# Antibody mutations against Brain chitinase and chia

The target is Brain chitinase and chia, from Eumetazoa: MKSFLRSVILLVTTVLMSNVSARNWREGDGGLVRWDFDCNFNRHDIQFMPSLPEQCGGVCIANRRCTHFTHSGGTCALKRNTGSSFREDSLSGHTCGFVLNRSGQPLP

The starting antibody Fv, with heavy (H:) and light (L:) chains each numbered sequentially: VH: DVHLQESGPGLVKPSQSLSLTCYVTGYSITNVKYLTWIRQFPGNKLEWMGYIASTGITRYNPSLKNRISITRDTSKNQFFLKLNSVTAEDTASYYCAAFIYRRGEYYDYWGQGTTLTVSS VL: QIVLTQSPAIMSASPGEKVTLTCSASSTESSVIMYWYQQKPGSSPKLWIYSNDELASGVPARFSGSGSGTSYSLTISSLEAEDGASYFCHQFSPDLQTFGGGTKLEIK

The predicted pose of the binder on its target:
Amino acid sequence: MKSFLRSVILLVTTVLMSNVSARNWREGDGGLVRWDFDCNFNRHDIQFMPSLPEQCGGVCIANRRCTHFTHSGGTCALKRNTGSSFREDSLSGHTCGFVLNRSGQPLP
Amino acid sequence: DVHLQESGPGLVKPSQSLSLTCYVTGYSITNVKYLTWIRQFPGNKLEWMGYIASTGITRYNPSLKNRISITRDTSKNQFFLKLNSVTAEDTASYYCAAFIYRRGEYYDYWGQGTTLTVSS
Amino acid sequence: QIVLTQSPAIMSASPGEKVTLTCSASSTESSVIMYWYQQKPGSSPKLWIYSNDELASGVPARFSGSGSGTSYSLTISSLEAEDGASYFCHQFSPDLQTFGGGTKLEIK
């Protein structure tokens, strides 16, 4: 049973934050990853790994320093940003995502 | 244990093609992230030649891209280098290498190298 | 194309000394992810440091990597006789990989 008061408090907090336009992130990797099509994170690369698009989240999870990723052209770009905000761009042919509960979540 | 061994002719005449085979044991090359060829010139300078990735995608050094081909045969657990139109400047030791990412760590395995001399 | 410059080409040091090997990159426009290789005479190169500062498996803790932008270093906190070798820096990107010219570290 949802706590209605907790839901209202979270909704108010979420509404204040979500008045900024935000991407509708998809679930991946057993719920550990949020990702989407036509998106790209710039900079902060720590490693490049070959993968299928759907594998890139798992590759990021396996590297404990990886907080987020972009996939294009058969390459998974693993990234780390633990203290700064970051934002994705819309970019056709790219997928991007981030690992929940690691520091650094994307801004809307 | 992962083991790599190069095999090739040792001597090739100018304008001919070089063909090398890398024999891999102890690990399936299907799972190797980068199957790579690197050469070392007299004077010890290293040059990355190219790779075939686990996805099957190839990438080559731009200085070689019109002369080089890297392929693999996963059923034989082998991968190959072909370098066309060789000159004396291609005289070097040639290494195959496998780059593997597992358990959060990055591992490299190299053959012992094979010397190729281009001479008439 | 990114050119990696290592100077000096030959360096001598005694056991117990702190040694720093440097690698300069010609450009800052793309993220440079620096790798270091150790090579002993008659042997193939071995990965020593990856992703700028991660030690490869089996590398002694006296080694460390650092750097950003155009300046990268491999440091040995207390030199041991077995550390005599050539050390090569290597930048990796999906489209372009280059090696530095190497520094030969000789033990006095």
């Amino acid at each position: 049973m949802k706590s209605f008061l907790r839901s209202v408090i979270l909704l108010v907090t979420t509404v204040l934050m979500s008045n900024v336009s935000a991407r509708n992130w998809r679930e991946g990797d057993g719920g550990l990853v949020r990702w989407d099509f036509d998106c790209n994170f710039n900079r902060h690369d720590i490693q490049f790994m070959p993968s299928l698009p759907e594998q890139c989240g798992g590759v990021c999870i396996a590297n404990r320093r990886c907080t987020h990723f972009t996939h294009s052209g058969g390459t998974c770009a693993l990234k780390r940003n633990t203290g700064s905000s970051f934002r994705e761009d819309s970019l056709s042919g790219h997928t991007c995502g981030f690992v929940l509960n690691r520091s650094g979540q994307p801004l809307p | 244990d992962v083991h790599l061994q190069e095999s090739g002719p040792g001597l090739v005449k100018p304008s001919q093609s070089l063909s090398l085979t890398c024999y891999v044991t102890g690990y399936s090359i299907t799972n190797v992230k980068y199957l790579t060829w690197i050469r070392q010139f007299p004077g010890n300078k290293l040059e990355w030649m190219g790779y075939i990735a686990s996805t099957g995608i190839t990438r080559y050094n731009p200085s070689l891209k019109n002369r080089i081909s890297i392929t693999r045969d996963t059923s034989k657990n082998q991968f190959f280098l072909k370098l066309n139109s060789v000159t004396a400047e291609d005289t070097a030791s040639y290494y195959c290498a496998a780059f593997i990412y597992r358990r959060g760590e990055y591992y490299d395995y190299w053959g012992q190298g094979t010397t190729l001399t281009v001479s008439s | 194309q990114i050119v990696l410059t290592q100077s000096p080409a030959i360096m001598s040091a005694s056991p117990g000394e702190k040694v720093t090997l440097t690698c300069s990159a010609s450009s800052t426009e793309s993220s440079v992810i620096m790798y270091w290789y150790q090579q002993k005479p008659g042997s193939s190169p071995k990965l020593w440091i990856y992703s700028n500062d991660e030690l490869a498996s089996g590398v002694p803790a006296r080694f460390s990597g650092s750097g950003s932008g155009t300046s990268y270093s491999l440091t040995i906190s207390s030199l041991e006789a077995e550390d005599g070798a050539s050390y090569f820096c290597h930048q990796f990107s999906p489209d372009l990989q280059t090696f530095g010219g190497g520094t030969k570290l000789e033990i006095k």

Every complex here is a predicted structure, and each effect on binding is computed from its interface rather than measured.

## Mutant 1

What does L:Ser31→Arg do in CDR-L1?

Prediction: Computed binding goes down sharply. The serine only grazes target Asp45, and with arginine no reliable pose emerges. Despite the complementary charge, the long side chain may not fit.

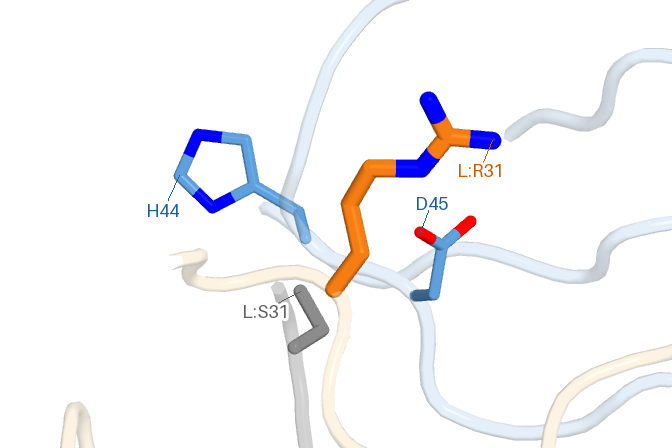
L:Ser31→Arg near target His44 and Asp45, with the old side chain gray, the new one orange and the target blue. These views use one predicted model apiece and draw its polar contacts as dashes; the description keeps to bonds found in a majority of the models.

## Mutant 2

How does L:Tyr35→Asp, also in CDR-L1, fare?

Prediction: It scores far below the current lead, with no dependable pose. Tyrosine only brushes target Gln47, so its ring may matter more for supporting the binder's own structure.

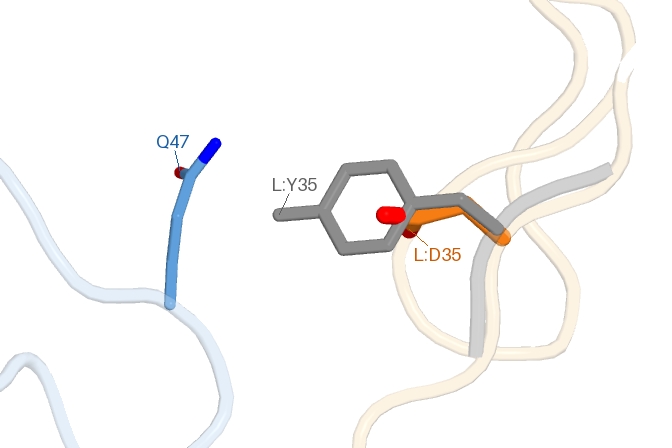
L:Tyr35→Asp near target Gln47, overlaid on the earlier pose.

## Mutant 3

What follows from L:Tyr50→Ile/L:Ser51→Asp, spanning the framework and CDR-L2?

Prediction: Computed binding falls steeply, and the pose becomes uncertain. Before mutation, L:Tyr50 skims target Gln47 and L:Ser51 hydrogen-bonds to the backbone of target Ile46. Aspartate lacks serine's hydroxyl donor, but either mutation could be responsible.

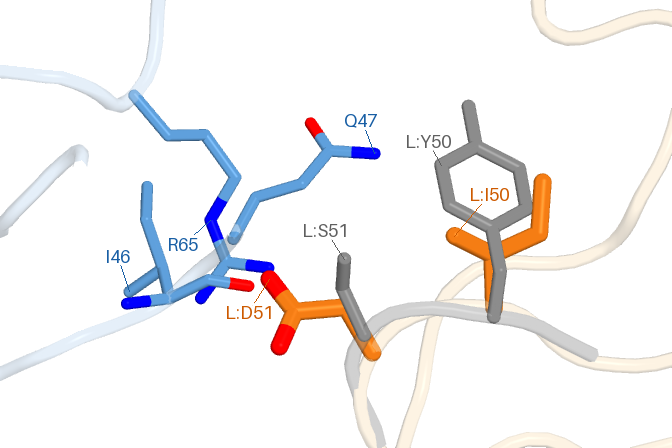
L:Tyr50→Ile/L:Ser51→Asp near target Ile46, Gln47 and Arg65, overlaid on the earlier pose.

## Mutant 4

What happens with L:Pro94→Leu in CDR-L3?

Prediction: The mutant scores far below the current lead and finds no convincing pose. Proline rests against target Phe48 and Thr75. Leucine is also hydrophobic, so proline's compactness or rigidity probably matters.

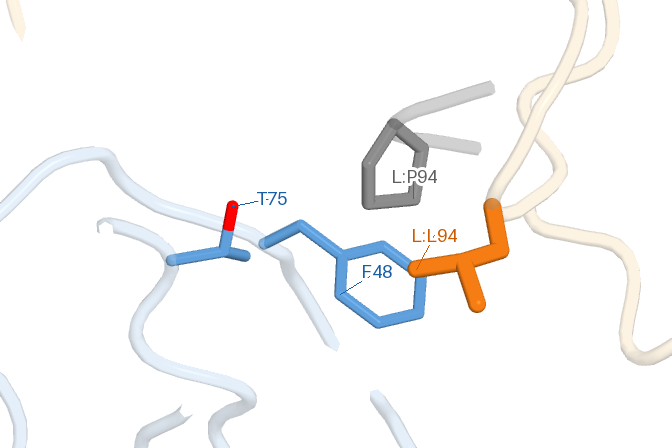
L:Pro94→Leu near target Phe48 and Thr75, overlaid on the earlier pose.

## Mutant 5

How about H:Ile57→Thr/L:Ile33→Ser, in CDR-H2 and CDR-L1?

Prediction: Computed binding goes far down, leaving no trustworthy pose. H:Ile57 lies lightly against target Gly73 and Gly74, while L:Ile33 covers target Asp45 through Phe48. Losing that broader nonpolar contact is a plausible cause, though the pair cannot be separated.

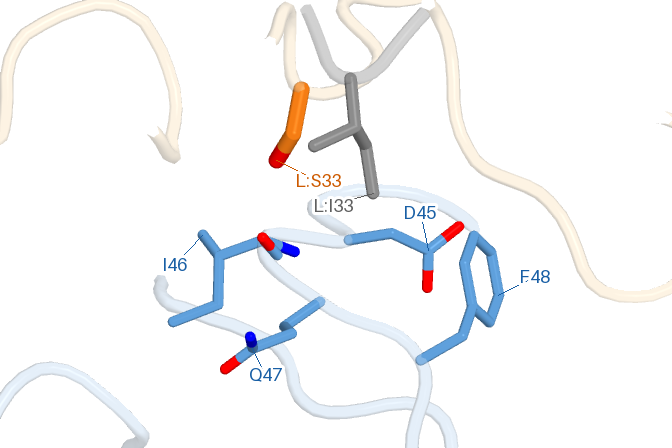
L:Ile33→Ser near target Asp45 through Phe48, overlaid on the earlier pose.

## Mutant 6

What does H:Lys33→Arg do in CDR-H1?

Prediction: It scores far below the current lead, without a reliable pose. Lysine lies against target Met49 and Pro50. Arginine keeps the charge, but its broad tip may suit this nonpolar patch less well.

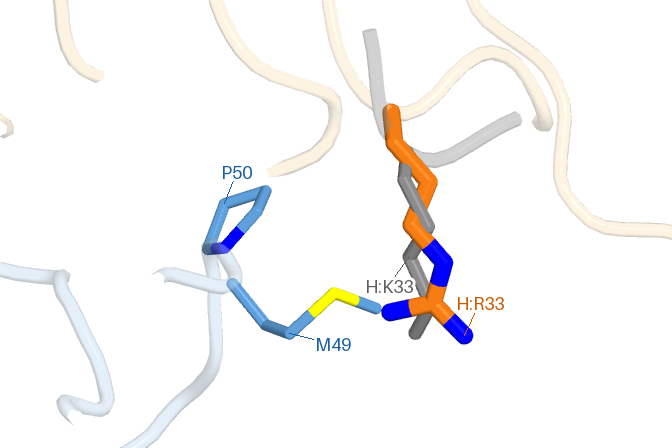
H:Lys33→Arg beside target Met49 and Pro50.

## Mutant 7

How does L:Ile33→Val compare in CDR-L1?

Prediction: Computed binding goes up, and this mutant becomes the current lead. Valine keeps isoleucine's contacts with target Asp45, Ile46 and Phe48 but gives up Gln47. A smaller side chain that is still branched and nonpolar may sit more comfortably against this strand.

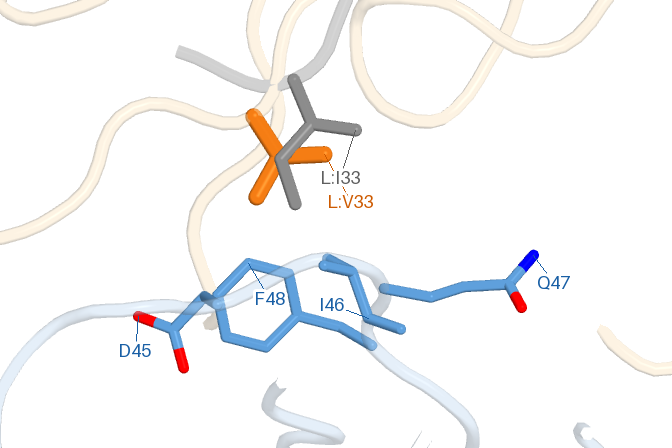
L:Ile33→Val beside target Asp45 through Phe48.

## Mutant 8

With L:Val33 in place, what comes of L:Ser30→Thr/L:Tyr35→Phe in CDR-L1?

Prediction: Computed binding is about level, so the current lead stays. Threonine grazes target Arg43 where serine had no lasting contact, and phenylalanine brushes target Gln47 as tyrosine did. Elsewhere, H:Tyr106 gains packing on target Gln47 and Met49, and L:Ser51 a hydrogen bond to Gln47, without net benefit. Given mutant 2, the ring at L:35 seems more important than its hydroxyl.

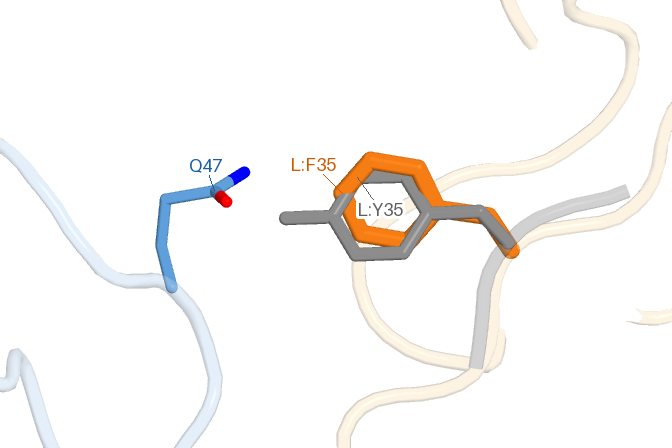
L:Tyr35→Phe beside target Gln47.

## Mutant 9

Where does H:Thr55→Val/L:Pro94→Tyr, in CDR-H2 and CDR-L3, land?

Prediction: Far below the current lead, with no credible pose. The threonine meets target Pro50 and Ser51, and the proline target Phe48 and Thr75. Bulk at L:94 may be the problem, as in mutant 4, but the valine is not tested alone.

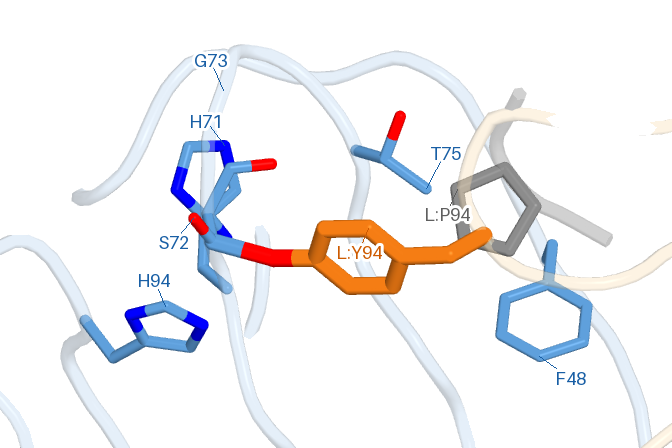
L:Pro94→Tyr among target Phe48, His71, Ser72, Gly73, Thr75 and His94.

## Mutant 10

What is the effect of H:Tyr34→Phe/H:Tyr101→Asn, in CDR-H1 and CDR-H3?

Prediction: The mutant scores above the current lead and replaces it. H:Phe34 gives up tyrosine's hydrogen bond to the backbone of target Phe48, keeps Pro50 and adds Met49. H:Asn101 retains target Met49 but loses the Gln47 contact and a hydrogen bond to Asn63, while H:Tyr106 settles against Met49. Closer packing around the methionine may outweigh the lost bonds, though neither mutation can be credited alone.

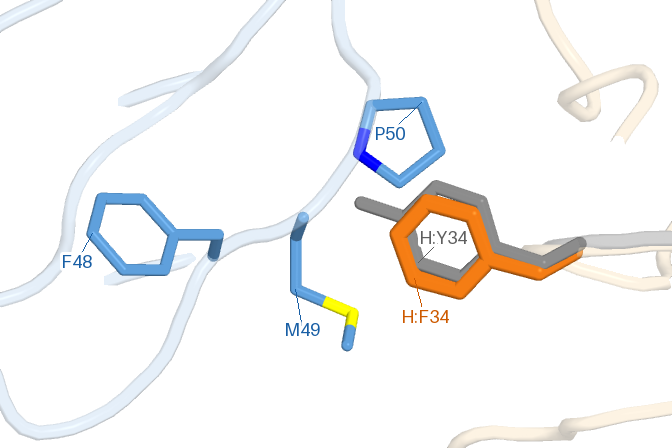
H:Tyr34→Phe beside target Phe48, Met49 and Pro50.

## Mutant 11

Carrying that pair forward, what does H:Asn31→Ser/H:Leu35→Gly do in CDR-H1?

Prediction: Computed binding goes down a long way. Neither position steadily touches the target before or after, yet the pose shifts. H:Lys33 loses target Met49 and Pro50, and H:Thr55 also loses Pro50. Glycine may remove support beneath the loop, although the serine could contribute.

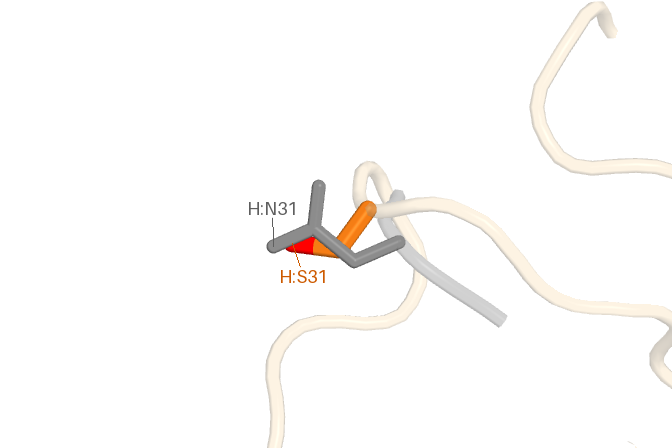
H:Asn31→Ser with the old binder overlaid on the new pose, and no target residue close enough to draw.

## Mutant 12

How does L:Ser31→Asp/L:Ser51→Asp, in CDR-L1 and CDR-L2, perform?

Prediction: It scores far below the current lead, and no firm pose appears. In the lead, L:Ser31 hydrogen-bonds to target Asp45, while L:Ser51 nestles against target Ile46 and bonds to its backbone. Two aspartates remove both hydroxyl donors and may repel Asp45; their separate effects are unknown.

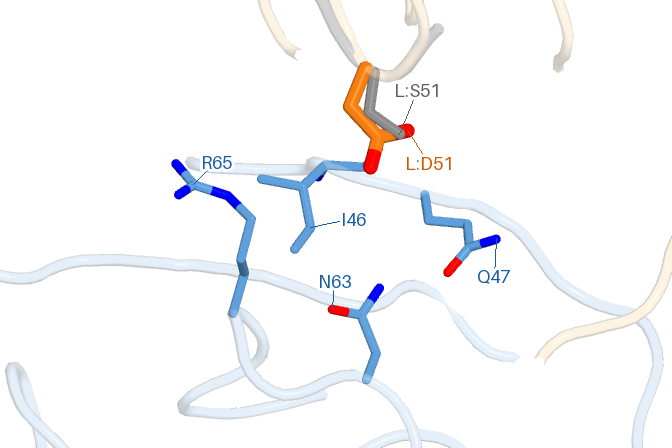
L:Ser51→Asp near target Ile46, Gln47, Asn63 and Arg65.

## Mutant 13

What results from H:Phe34→Tyr/L:Asp53→Trp, in CDR-H1 and CDR-L2?

Prediction: Computed binding drops heavily, with no well-defined pose. The phenylalanine covers target Met49 and Pro50, and the aspartate forms a salt bridge with target Arg65. Earlier leads hold a pose with H:Tyr34, so the bulky, uncharged tryptophan is the likelier cause, though it is not isolated.

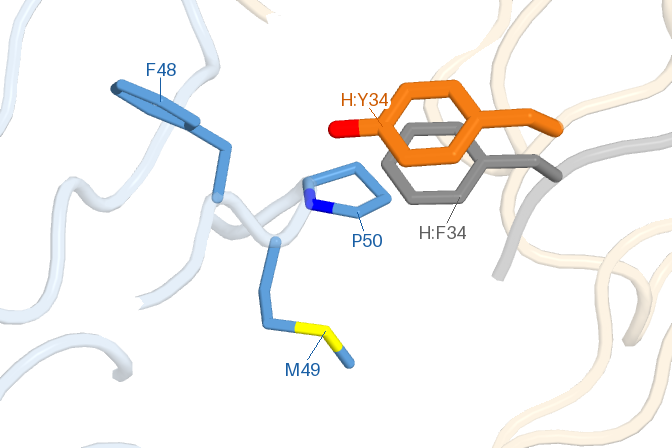
H:Phe34→Tyr beside target Phe48, Met49 and Pro50.

## Mutant 14

What does H:Lys33→Arg do in the current lead's CDR-H1?

Prediction: Computed binding goes down, this time with a shifted pose. Arginine keeps target Met49, leaves Pro50, and hydrogen-bonds to Gln47 and the Val59 backbone. H:Phe34 trades target Pro50 for Gln47, H:Tyr51 reaches Pro50, and H:Thr55 swaps packing on Pro50 for a backbone hydrogen bond. H:Arg59 loses its bond to the target Gly73 backbone. The new contacts apparently fail to repay the disturbed packing.

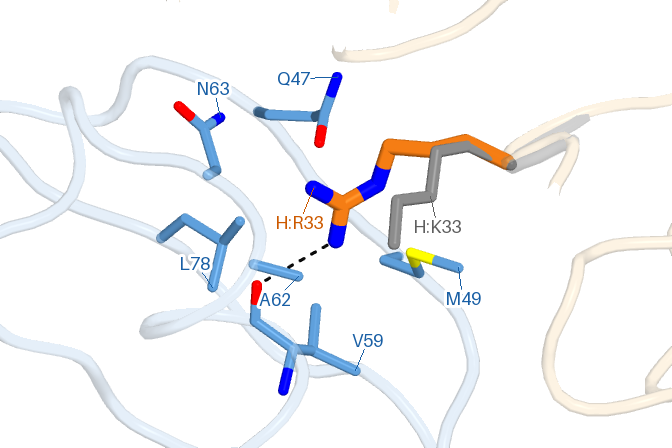
H:Lys33→Arg near target Gln47, Met49 and Val59, with the old binder overlaid on the new pose.

## Mutant 15

How does L:Tyr50→Thr/L:Phe92→Met, in the framework and CDR-L3, turn out?

Prediction: This mutant scores below the current lead. Threonine loses tyrosine's faint contact with target Gln47, and methionine only skims target Phe48, where phenylalanine sat snugly. Ring-to-ring packing may be preferred, but both mutations remove an aromatic.

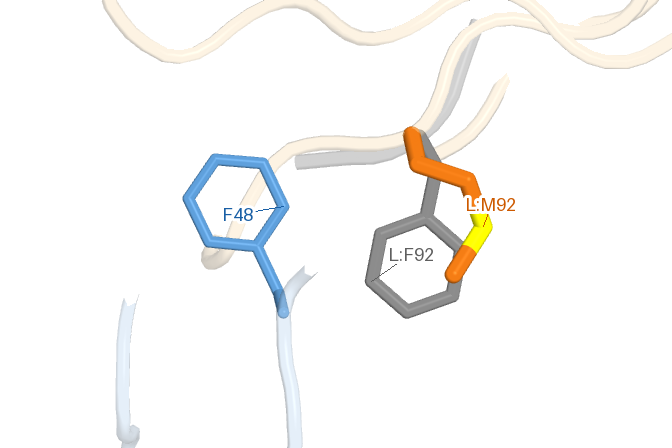
L:Phe92→Met beside target Phe48.

## Mutant 16

What about L:Ser93→Thr in CDR-L3?

Prediction: Computed binding is essentially unchanged, and the current lead stays. Both residues just graze target Phe48, so the extra methyl seems to add little.

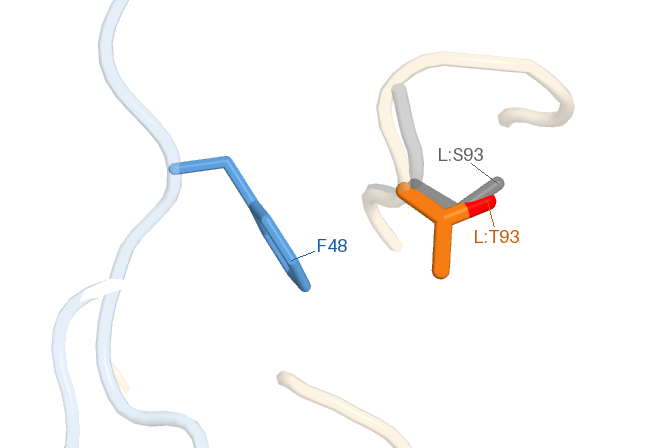
L:Ser93→Thr beside target Phe48.

## Mutant 17

What follows from L:Asp53→Ser in CDR-L2?

Prediction: Computed binding goes down. The salt bridge with target Arg65 gives way to a slight touch, suggesting that the negative charge matters here.

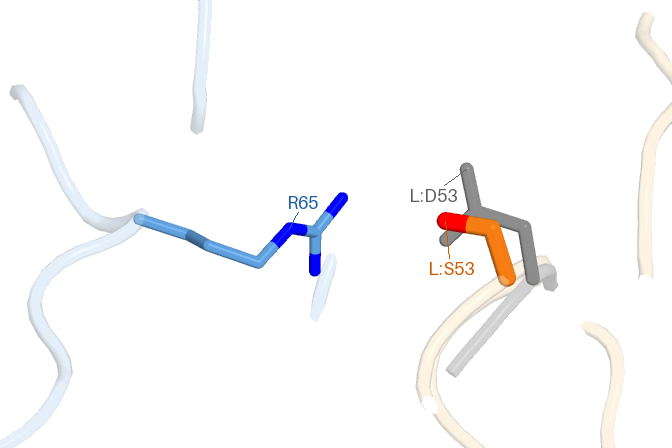
L:Asp53→Ser beside target Arg65.

## The final design

The best design overall is mutant 10, carrying H:Tyr34→Phe/H:Tyr101→Asn/L:Ile33→Val. Its computed binding is far above the start's, and its predicted interface is moderately confident.

Its sequence: VH: DVHLQESGPGLVKPSQSLSLTCYVTGYSITNVKFLTWIRQFPGNKLEWMGYIASTGITRYNPSLKNRISITRDTSKNQFFLKLNSVTAEDTASYYCAAFINRRGEYYDYWGQGTTLTVSS VL: QIVLTQSPAIMSASPGEKVTLTCSASSTESSVVMYWYQQKPGSSPKLWIYSNDELASGVPARFSGSGSGTSYSLTISSLEAEDGASYFCHQFSPDLQTFGGGTKLEIK

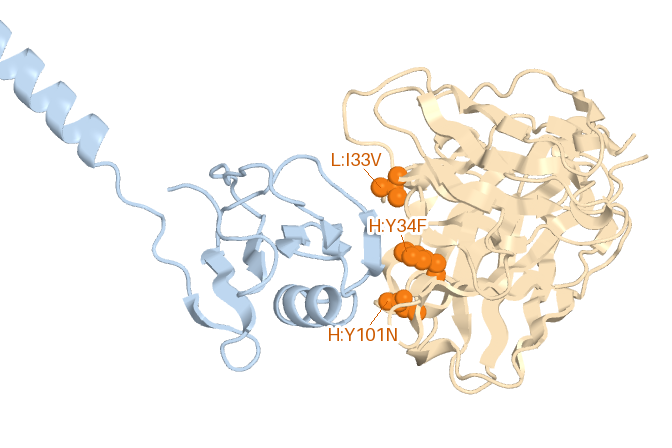
The final complex, with the target pale blue, the binder pale orange and side chains that differ from the start as orange spheres.

## What this target wants

The predictions favor close packing along the target strand from Ile46 to Pro50. On the heavy chain, H:Lys33 and H:Phe34 cover Met49 and Pro50, with H:Asn101 and H:Tyr106 also on Met49, and H:Ala53 and H:Thr55 on Pro50. On the light chain, target Phe48 appears to suit a small branched hydrophobe at L:33, an aromatic at L:92 and proline at L:94.

Around this core, the models favor serines at L:31 and L:51, bonding to target Asp45 and the Ile46 backbone, and acidic L:Asp53 and L:Glu54 facing target Arg65. H:Arg59 adds a bond to the target Gly73 backbone.

The predictions argue against arginine at H:33 or L:31, bulk at L:94, and removing the ring at L:35 or the charge at L:53. Paired mutations also suggest caution with aspartate at either serine, a polar residue at L:33 and glycine at H:35.